Designing a minibinder against CheW

The target is the bacterial chemotaxis protein CheW.

Target sequence: MTKNIRQFVEFKIGEEEYGIDILQVKTIERMMPITRVPKAPKFVEGVINLRGEIVPVIDLKKRFDLPSGETTDNTRIIIVSVDDITMGMIVDSATEVVQLAQDAIEPAPPITGSIDSDYLDGVGKIDGRLLILLNVAQLLKPQEISQLAQM

Starting binder sequence: MVKIYPGESPIVIFLPDGTARVLFNYEDGLKFLEEAVEEYKSKAVKEALKLYKENEKEFKGKFSLIIKIEDN

Predicted structure:
Amino acid sequence: MTKNIRQFVEFKIGEEEYGIDILQVKTIERMMPITRVPKAPKFVEGVINLRGEIVPVIDLKKRFDLPSGETTDNTRIIIVSVDDITMGMIVDSATEVVQLAQDAIEPAPPITGSIDSDYLDGVGKIDGRLLILLNVAQLLKPQEISQLAQM
Amino acid sequence: MVKIYPGESPIVIFLPDGTARVLFNYEDGLKFLEEAVEEYKSKAVKEALKLYKENEKEFKGKFSLIIKIEDN
């Protein structure tokens, strides 16, 4: 029997550590100017010009109703693919790729905290730390995906 | 600075400025590193490109690869 090994881009928002499946990630970028777009959906911070491609960007702190923080030299935009749509996510840092065996991934418990378990693939254990594993495909409602596709 | 994982997972290259690219074949990784040499003017990036080319057959195999390029 072959154990399933999954790879995640590890990133941080505040003190919390998150993971996103590497197969959903295209690039990790430094912060760049974000252009606000009139009539853009409320969850969209704006757009960036990524080497000639216009990419919408969301701020995960706002998406999760988390406290805002200062942009730093460690702030990154993770560029992901969701149902053939490219978008960016602003995070506080993103410097590692980690591996988790499937048996190190547990279902997300019902959460009394700030993040709805519907956004999660689970919780991973690595080196005595916990990673909150996001499911990018569950991060947006179907109508929000449609709104991004029309931009 | 180079981590190799078995499987058909992607190649991930982190540049010294903390940016990264996820790549699904050897040729795209080669193109990315060649462009990075021109852009970054970094000894570390040039050395990474050299090692990448020298190991072409192994990196075209079924191994995933994490390359972290750091300046001194």
């Amino acid at each position: 029997m072959t154990k399933n090994i999954r790879q995640f881009v590890e990133f941080k928002i505040g003190e919390e550590e998150y993971g996103i499946d590497i197969l959903q990630v295209k690039t990790i970028e430094r912060m760049m100017p974000i252009t606000r777009v009139p009539k853009a959906p409320k969850f969209v911070e704006g757009v960036i010009n990524l080497r000639g491609e216009i990419v919408p960007v969301i701020d995960l702190k706002k998406r999760f109703d988390l406290p805002s923080g200062e942009t730093t030299d460690n702030t990154r935009i993770i560029i992901v693919s969701v149902d053939d749509i490219t978008m960016g996510m602003i995070v506080d840092s993103a410097t590692e790729v980690v591996q988790l065996a499937q048996d190190a991934i547990e279902p997300a418990p019902p959460i009394t905290g700030s993040i709805d378990s519907d956004y999660l693939d689970g919780v991973g254990k690595i080196d005595g730390r916990l990673l909150i594993l996001l499911n990018v495909a569950q991060l947006l409602k179907p109508q929000e995906i449609s709104q991004l596709a029309q931009m | 600075m180079v981590k190799i994982y078995p499987g058909e997972s992607p190649i991930v290259i982190f540049l010294p400025d903390g940016t990264a690219r996820v790549l699904f074949n050897y040729e795209d990784g080669l193109k990315f590193l060649e462009e990075a040499v021109e852009e970054y003017k970094s000894k570390a990036v040039k050395e990474a490109l050299k090692l990448y080319k020298e190991n072409e057959k192994e990196f075209k195999g079924k191994f995933s690869l994490i390359i972290k390029i750091e300046d001194n």

All structures and binding effects described here are computed predictions, and none has been measured.

1. Problem: What does Ala20Thr do to the starting binder? Solution: It is predicted to be strongly deleterious. Ala20, in the binder's third strand, rests against target Ile28 and pairs with it backbone to backbone. With threonine, no binding pose can be trusted, perhaps because so close a pairing leaves little room for a side chain.

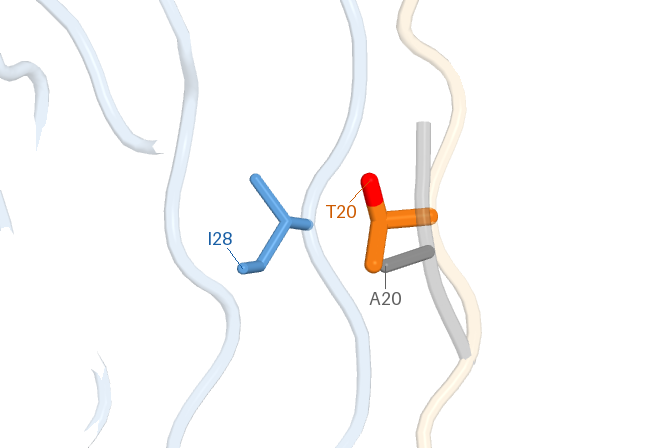
Ala20Thr beside target Ile28, with the old side chain gray, the new one orange and the target blue. The close-ups each come from a single predicted structure, whose polar contacts are dashed; only those that persist from model to model count as bonds in the text.

2. Problem: How does Ala20Val compare with the incumbent, the best design so far? Solution: It is far inferior by the score, and its placement is again uncertain. Valine resembles threonine in shape but has no hydroxyl, so polarity alone seems unable to explain the trouble beside target Ile28.

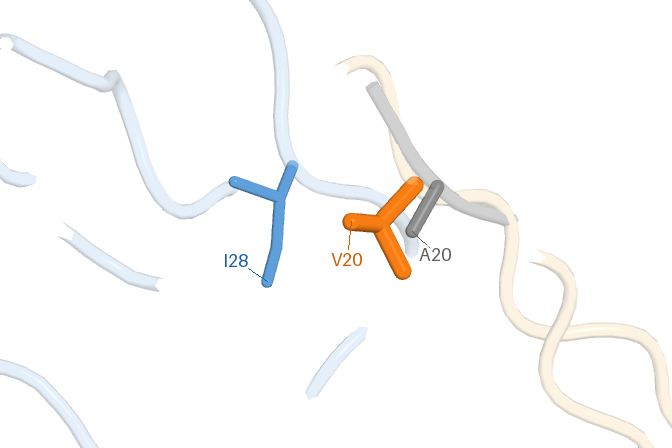
Ala20Val beside target Ile28.

3. Problem: And Ala20Ser? Solution: Serine, too, is predicted to destabilize the complex greatly, leaving no reliable pose. It adds only an oxygen, which suggests that the space against target Ile28 suits little more than a methyl group.

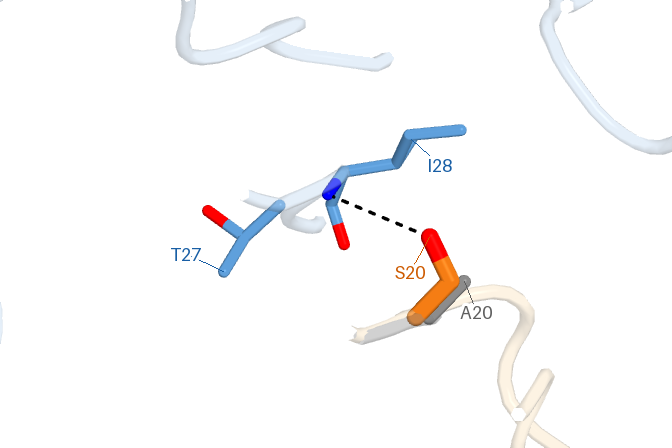
Ala20Ser with target Thr27 and Ile28.

4. Problem: What follows from Val22Ala, along the same strand? Solution: The mutant is far inferior by the score. Binder Val22 touches target Ile22, Val25 and Lys26, and pairs its backbone with Lys26. The alanine mutant cannot be placed with confidence, plausibly because it gives up both nonpolar surface and valine's preference for strands.

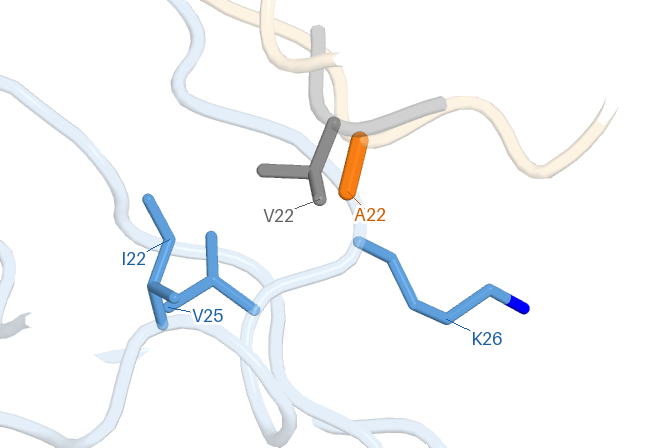
Val22Ala with target Ile22, Val25 and Lys26.

5. Problem: How do Ser9Gly and Lys68Asp fare together? Solution: The pair is predicted to be about neutral. Loop residue Ser9 hydrogen-bonds to target Gln7, which glycine only grazes. Lys68, in the fourth strand, forms a salt bridge with target Glu96 and a hydrogen bond to the backbone of Thr95; aspartate keeps neither. Those bonds may be worth little, or a new contact between binder Phe24 and target Leu23 may compensate. The starting design remains the incumbent.

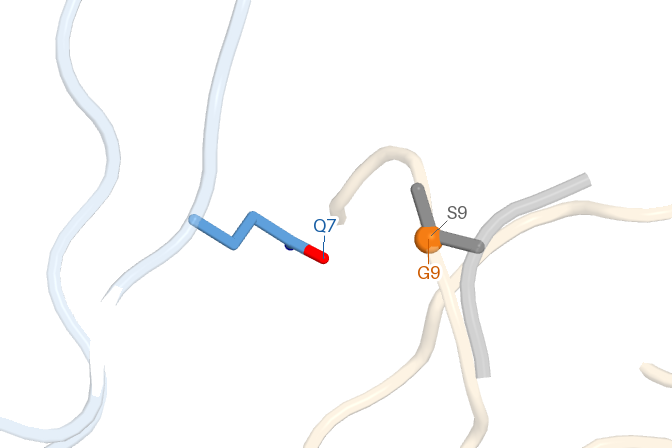
Ser9Gly beside target Gln7.

6. Problem: What about Gly29Ala with Lys68Ile? Solution: This mutant is inferior by the score, and its pose is uncertain. Binder Gly29 lies in a helix with no lasting target contact, while isoleucine cannot make the polar bonds of Lys68. Mutant 5 tolerates their loss, so strain within the binder is possible, but the edits cannot be separated.

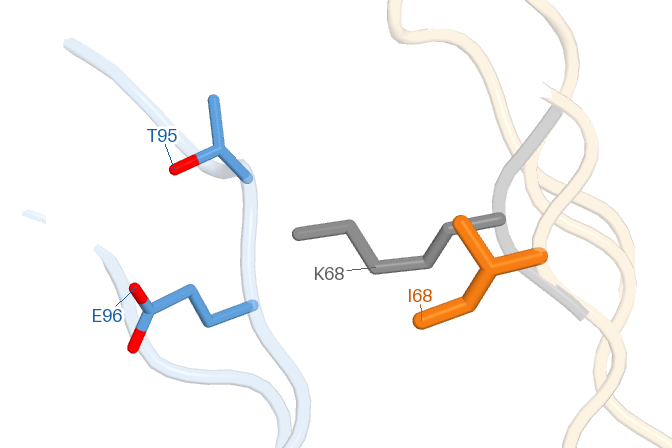
Lys68Ile with target Thr95 and Glu96.

7. Problem: What happens when Ser9Pro accompanies Lys68Tyr? Solution: The pair is predicted to stabilize the complex, and this mutant becomes the incumbent. Tyr68 lies against target Glu96 and hydrogen-bonds to the backbone of Val97, replacing the lysine's bonds. Pro9 gives up the bond to target Gln7, and binder Asp17 loses its backbone bond to target Arg76. The ring may cover the target better and proline may stiffen the loop, though neither earns the credit alone.

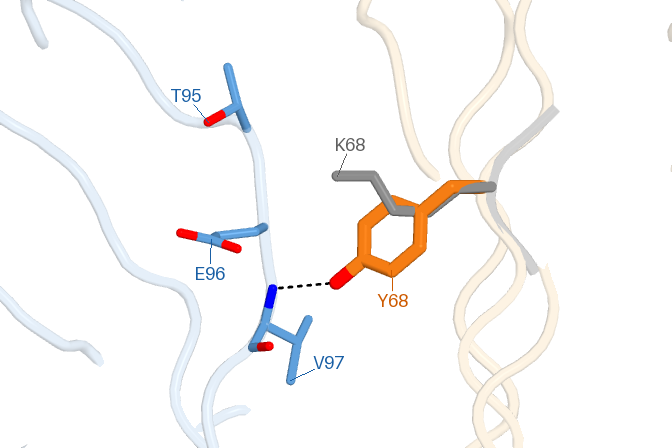
Lys68Tyr with target Thr95, Glu96 and Val97.

8. Problem: How does the new incumbent respond to Asp17Ala with Ala20Ser? Solution: The predicted effect is severely deleterious, with no dependable pose. Loop residue Asp17 normally leans on target Arg30, and Ala20 on target Ile28. Since Ala20Ser is very costly by itself, we learn little about Asp17.

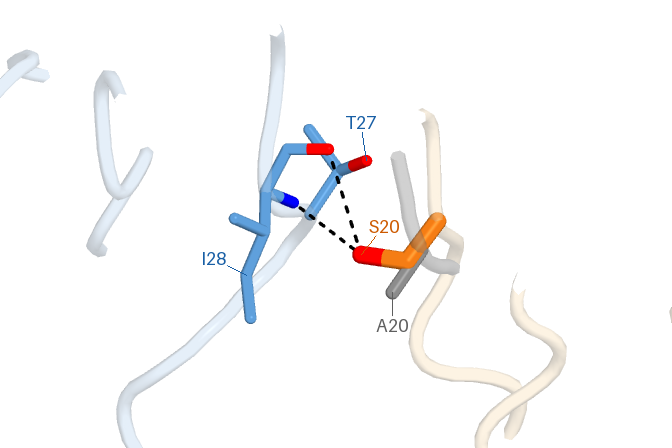
Ala20Ser, one edit of this pair, with target Thr27 and Ile28.

9. Problem: What comes of Ser64Gly with the reversion Tyr68Lys? Solution: By the score, the result is inferior. Lysine recovers its bonds to target Thr95 and Glu96 in place of the tyrosine's contacts, while glycine removes a fourth-strand hydrogen bond to target Gln7. Binder Pro6 and Glu8 gain backbone bonds to target Gln99 and Gln7, respectively. The outcome fits a preference for tyrosine, but losing Ser64 could also explain it.

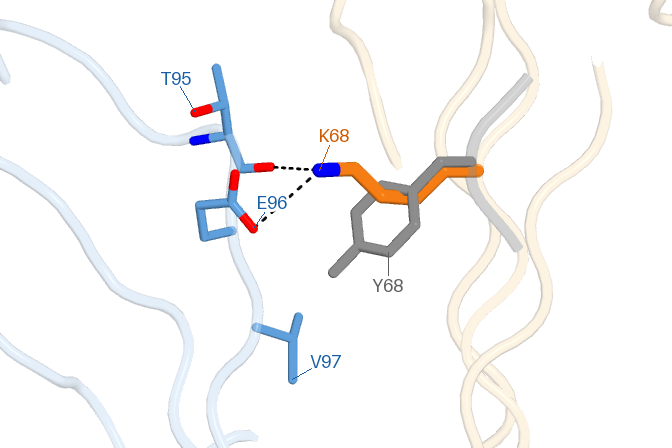
Tyr68Lys with target Thr95, Glu96 and Val97.

10. Problem: What is the effect of Phe14Lys with Val22Leu? Solution: A large destabilization is predicted, and the binder has no convincing placement. Phe14, in the second strand, spans target Ile28, Thr95, Glu96 and Val97. Lysine would bring a charge into this partly nonpolar patch, and leucine may fit poorly beside target Val25 and Lys26. Either could be responsible.

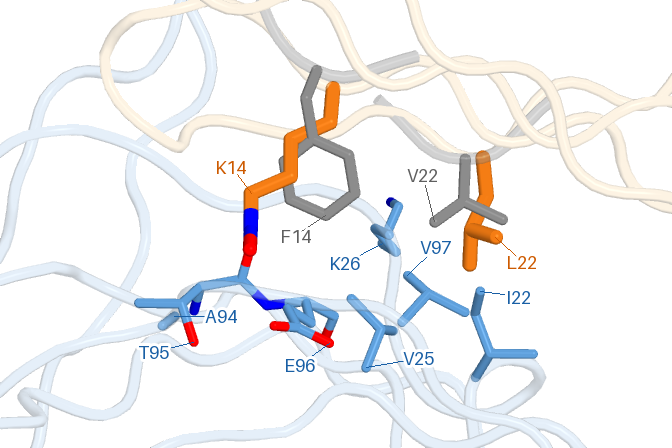
Phe14Lys and Val22Leu with target Ile22, Val25, Lys26 and Ala94 through Val97.

11. Problem: Where does Ala20Val with Ser64Pro stand? Solution: It is far inferior to the incumbent by the score, without a trustworthy pose. Valine beside target Ile28 is already costly alone. Proline cannot supply the serine's hydroxyl to target Gln7 and often disrupts strands, but its share is unknown.

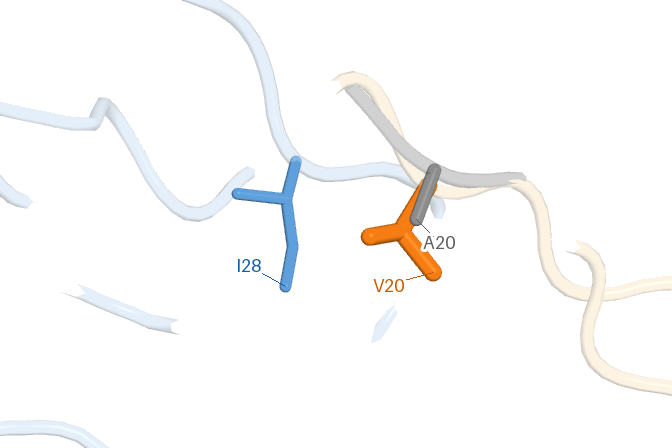
Ala20Val, one edit of this pair, beside target Ile28.

12. Problem: What do Pro10Ala and Thr19Gly do together? Solution: They are predicted to be highly deleterious. Pro10 touches target Ile22 from a loop, a contact alanine loses. Thr19, in the third strand, rests on target Glu29 and Arg30, whereas glycine merely brushes Ile28. Both edits remove surface and add flexibility, which probably loosens the fit.

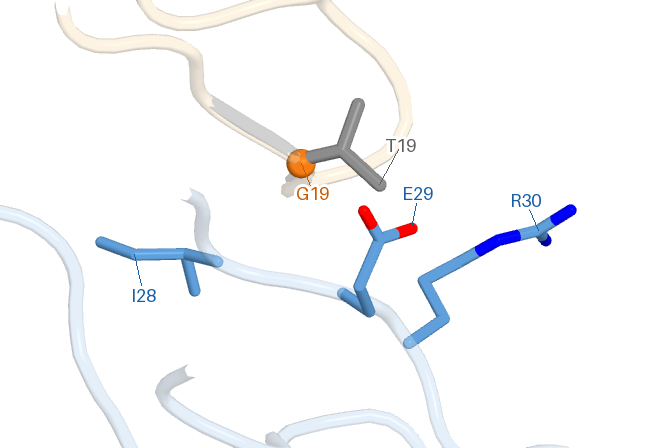
Thr19Gly with target Ile28, Glu29 and Arg30.

13. Problem: How does Gly18Asp fare alone? Solution: It is predicted to destabilize the complex. Gly18 begins the third strand and hydrogen-bonds through its backbone to target Arg76; aspartate instead touches target Thr95. Binder Pro6 and Glu8 again gain backbone bonds to target Gln99 and Gln7, with no net benefit. This position may need a backbone shape that glycine adopts most easily.

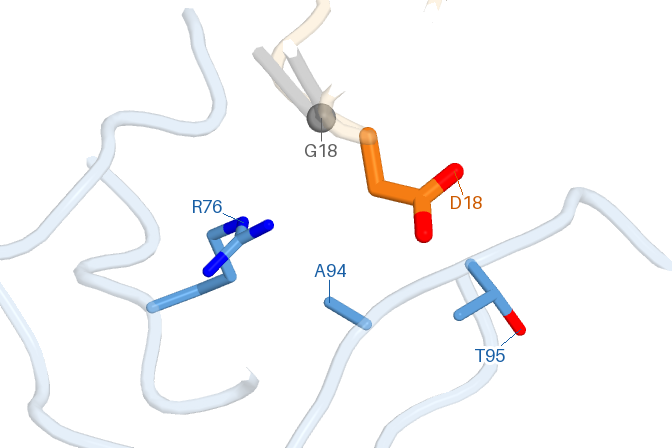
Gly18Asp with target Arg76, Ala94 and Thr95.

14. Problem: What does the loop edit Glu8Leu bring? Solution: It is far superior by the score and becomes the incumbent. Glu8 has no persistent target contact, whereas Leu8 makes a backbone hydrogen bond to target Gln7, and binder Pro6 makes one to target Gln99. These bonds also appear in mutants 9 and 13, so they do not fully explain the gain. Exchanging a charge for a nonpolar side chain may help the loop settle against the target.

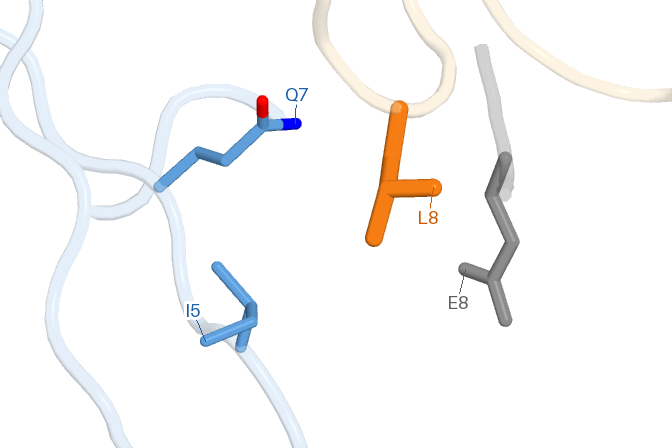
Glu8Leu with target Ile5 and Gln7.

15. Problem: What is predicted for Ile66Val in this new background? Solution: The edit is predicted to be deleterious. Both residues reach from the fourth strand to target Val97, so the contacts show no clear cause. Valine is one carbon smaller and may fill the space less well.

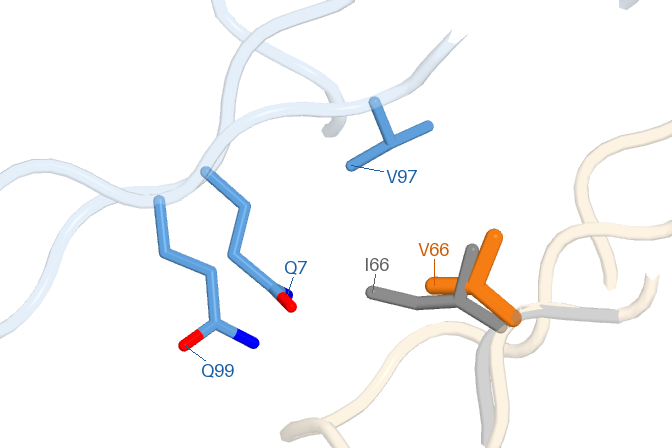
Ile66Val with target Gln7, Val97 and Gln99.

16. Problem: How does Gly18Asp behave with Leu8 present? Solution: Here it is predicted to destabilize the complex greatly. The backbone bond to target Arg76 survives, and binder Asp17 even gains a backbone bond to Arg76 and a salt bridge with target Arg30. The contacts do not explain the loss, although a backbone preference for glycine would fit both backgrounds.

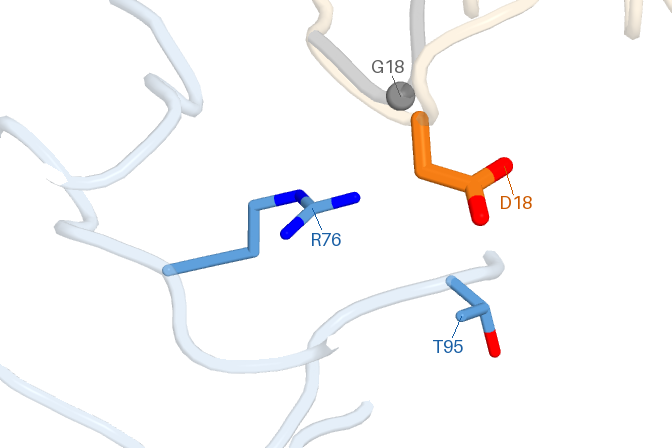
Gly18Asp with target Arg76 and Thr95.

17. Problem: What happens with Val12Tyr, in the second strand? Solution: The score rates it inferior. Val12 touches target Ile22 and Val97; tyrosine also reaches Ile28, and binder Leu8 now meets target Ile5. However, binder Phe14 loses its hold on target Ile28, Glu96 and Val97, suggesting that the new ring crowds it out.

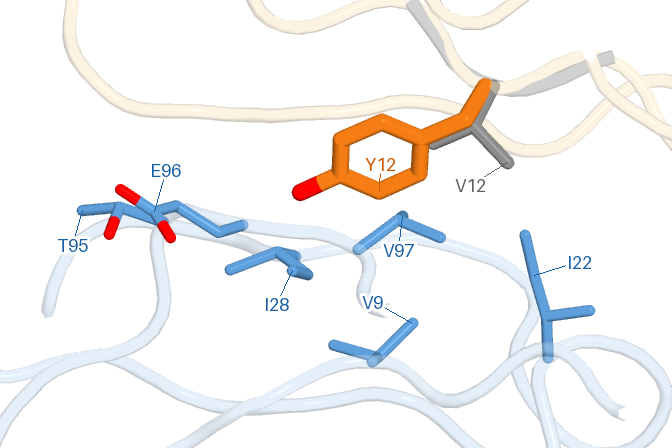
Val12Tyr with target Val9, Ile22, Ile28, Thr95, Glu96 and Val97.

18. Problem: How does Leu65Tyr, in the fourth strand, compare? Solution: A deleterious effect is predicted. Neither residue stays in contact with the target, and binder Asp17 gains a salt bridge with target Arg30, so the interface offers no explanation. Tyrosine may disturb the binder's own packing.

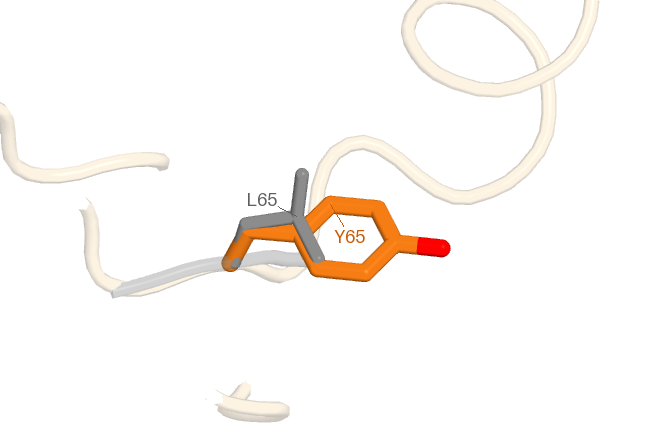
Leu65Tyr, with no target residue close enough to be drawn.

19. Problem: What results from Val12Trp with Ala20Trp? Solution: The mutant is far inferior by the score and lacks a credible pose. Large rings replace small side chains facing target Ile22, Val97 and Ile28. Crowding is the likely cause, in keeping with the earlier edits at both positions.

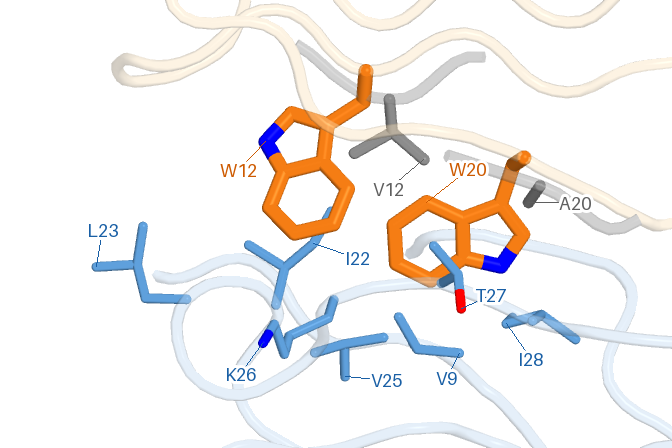
Val12Trp and Ala20Trp with target Val9, Ile22, Leu23 and Val25 through Ile28.

The best design overall is mutant 14, which carries Glu8Leu, Ser9Pro and Lys68Tyr. It is far superior to the start by the score, and its interface is predicted with confidence.

Final binder sequence: MVKIYPGLPPIVIFLPDGTARVLFNYEDGLKFLEEAVEEYKSKAVKEALKLYKENEKEFKGKFSLIIYIEDN

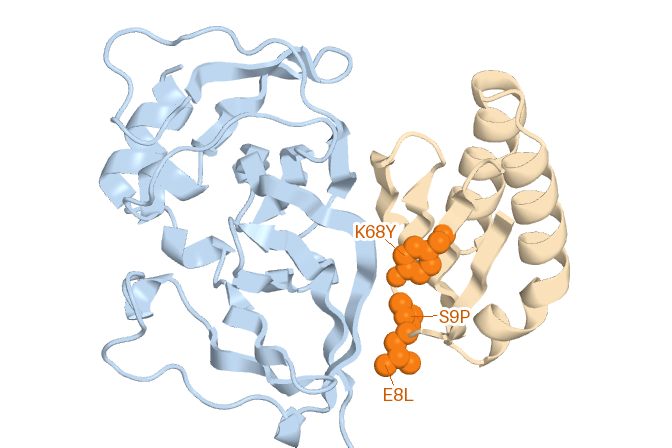
The final complex, with the target pale blue, the binder pale orange and the side chains that differ from the start shown as orange spheres.

Against CheW, the predictions favor a binder strand paired closely with target Lys26 and Ile28, with alanine at binder position 20, valine at 22 and glycine at 18, near target Arg76. They favor snug nonpolar cover for target Ile22, Ile28 and Val97, supplied by binder Val12, Phe14 and Ile66, and leucine over glutamate at binder position 8, near target Gln7. Binder Pro9, Pro10, Thr19 and Tyr68 also appear worth keeping, although they, like Phe14, are tested only in combinations.

The predictions argue against anything larger than alanine at binder position 20, smaller side chains at 22 or 66, aspartate at 18, and bulky rings at 12 or 65. Here a close fit appears to matter more than added salt bridges.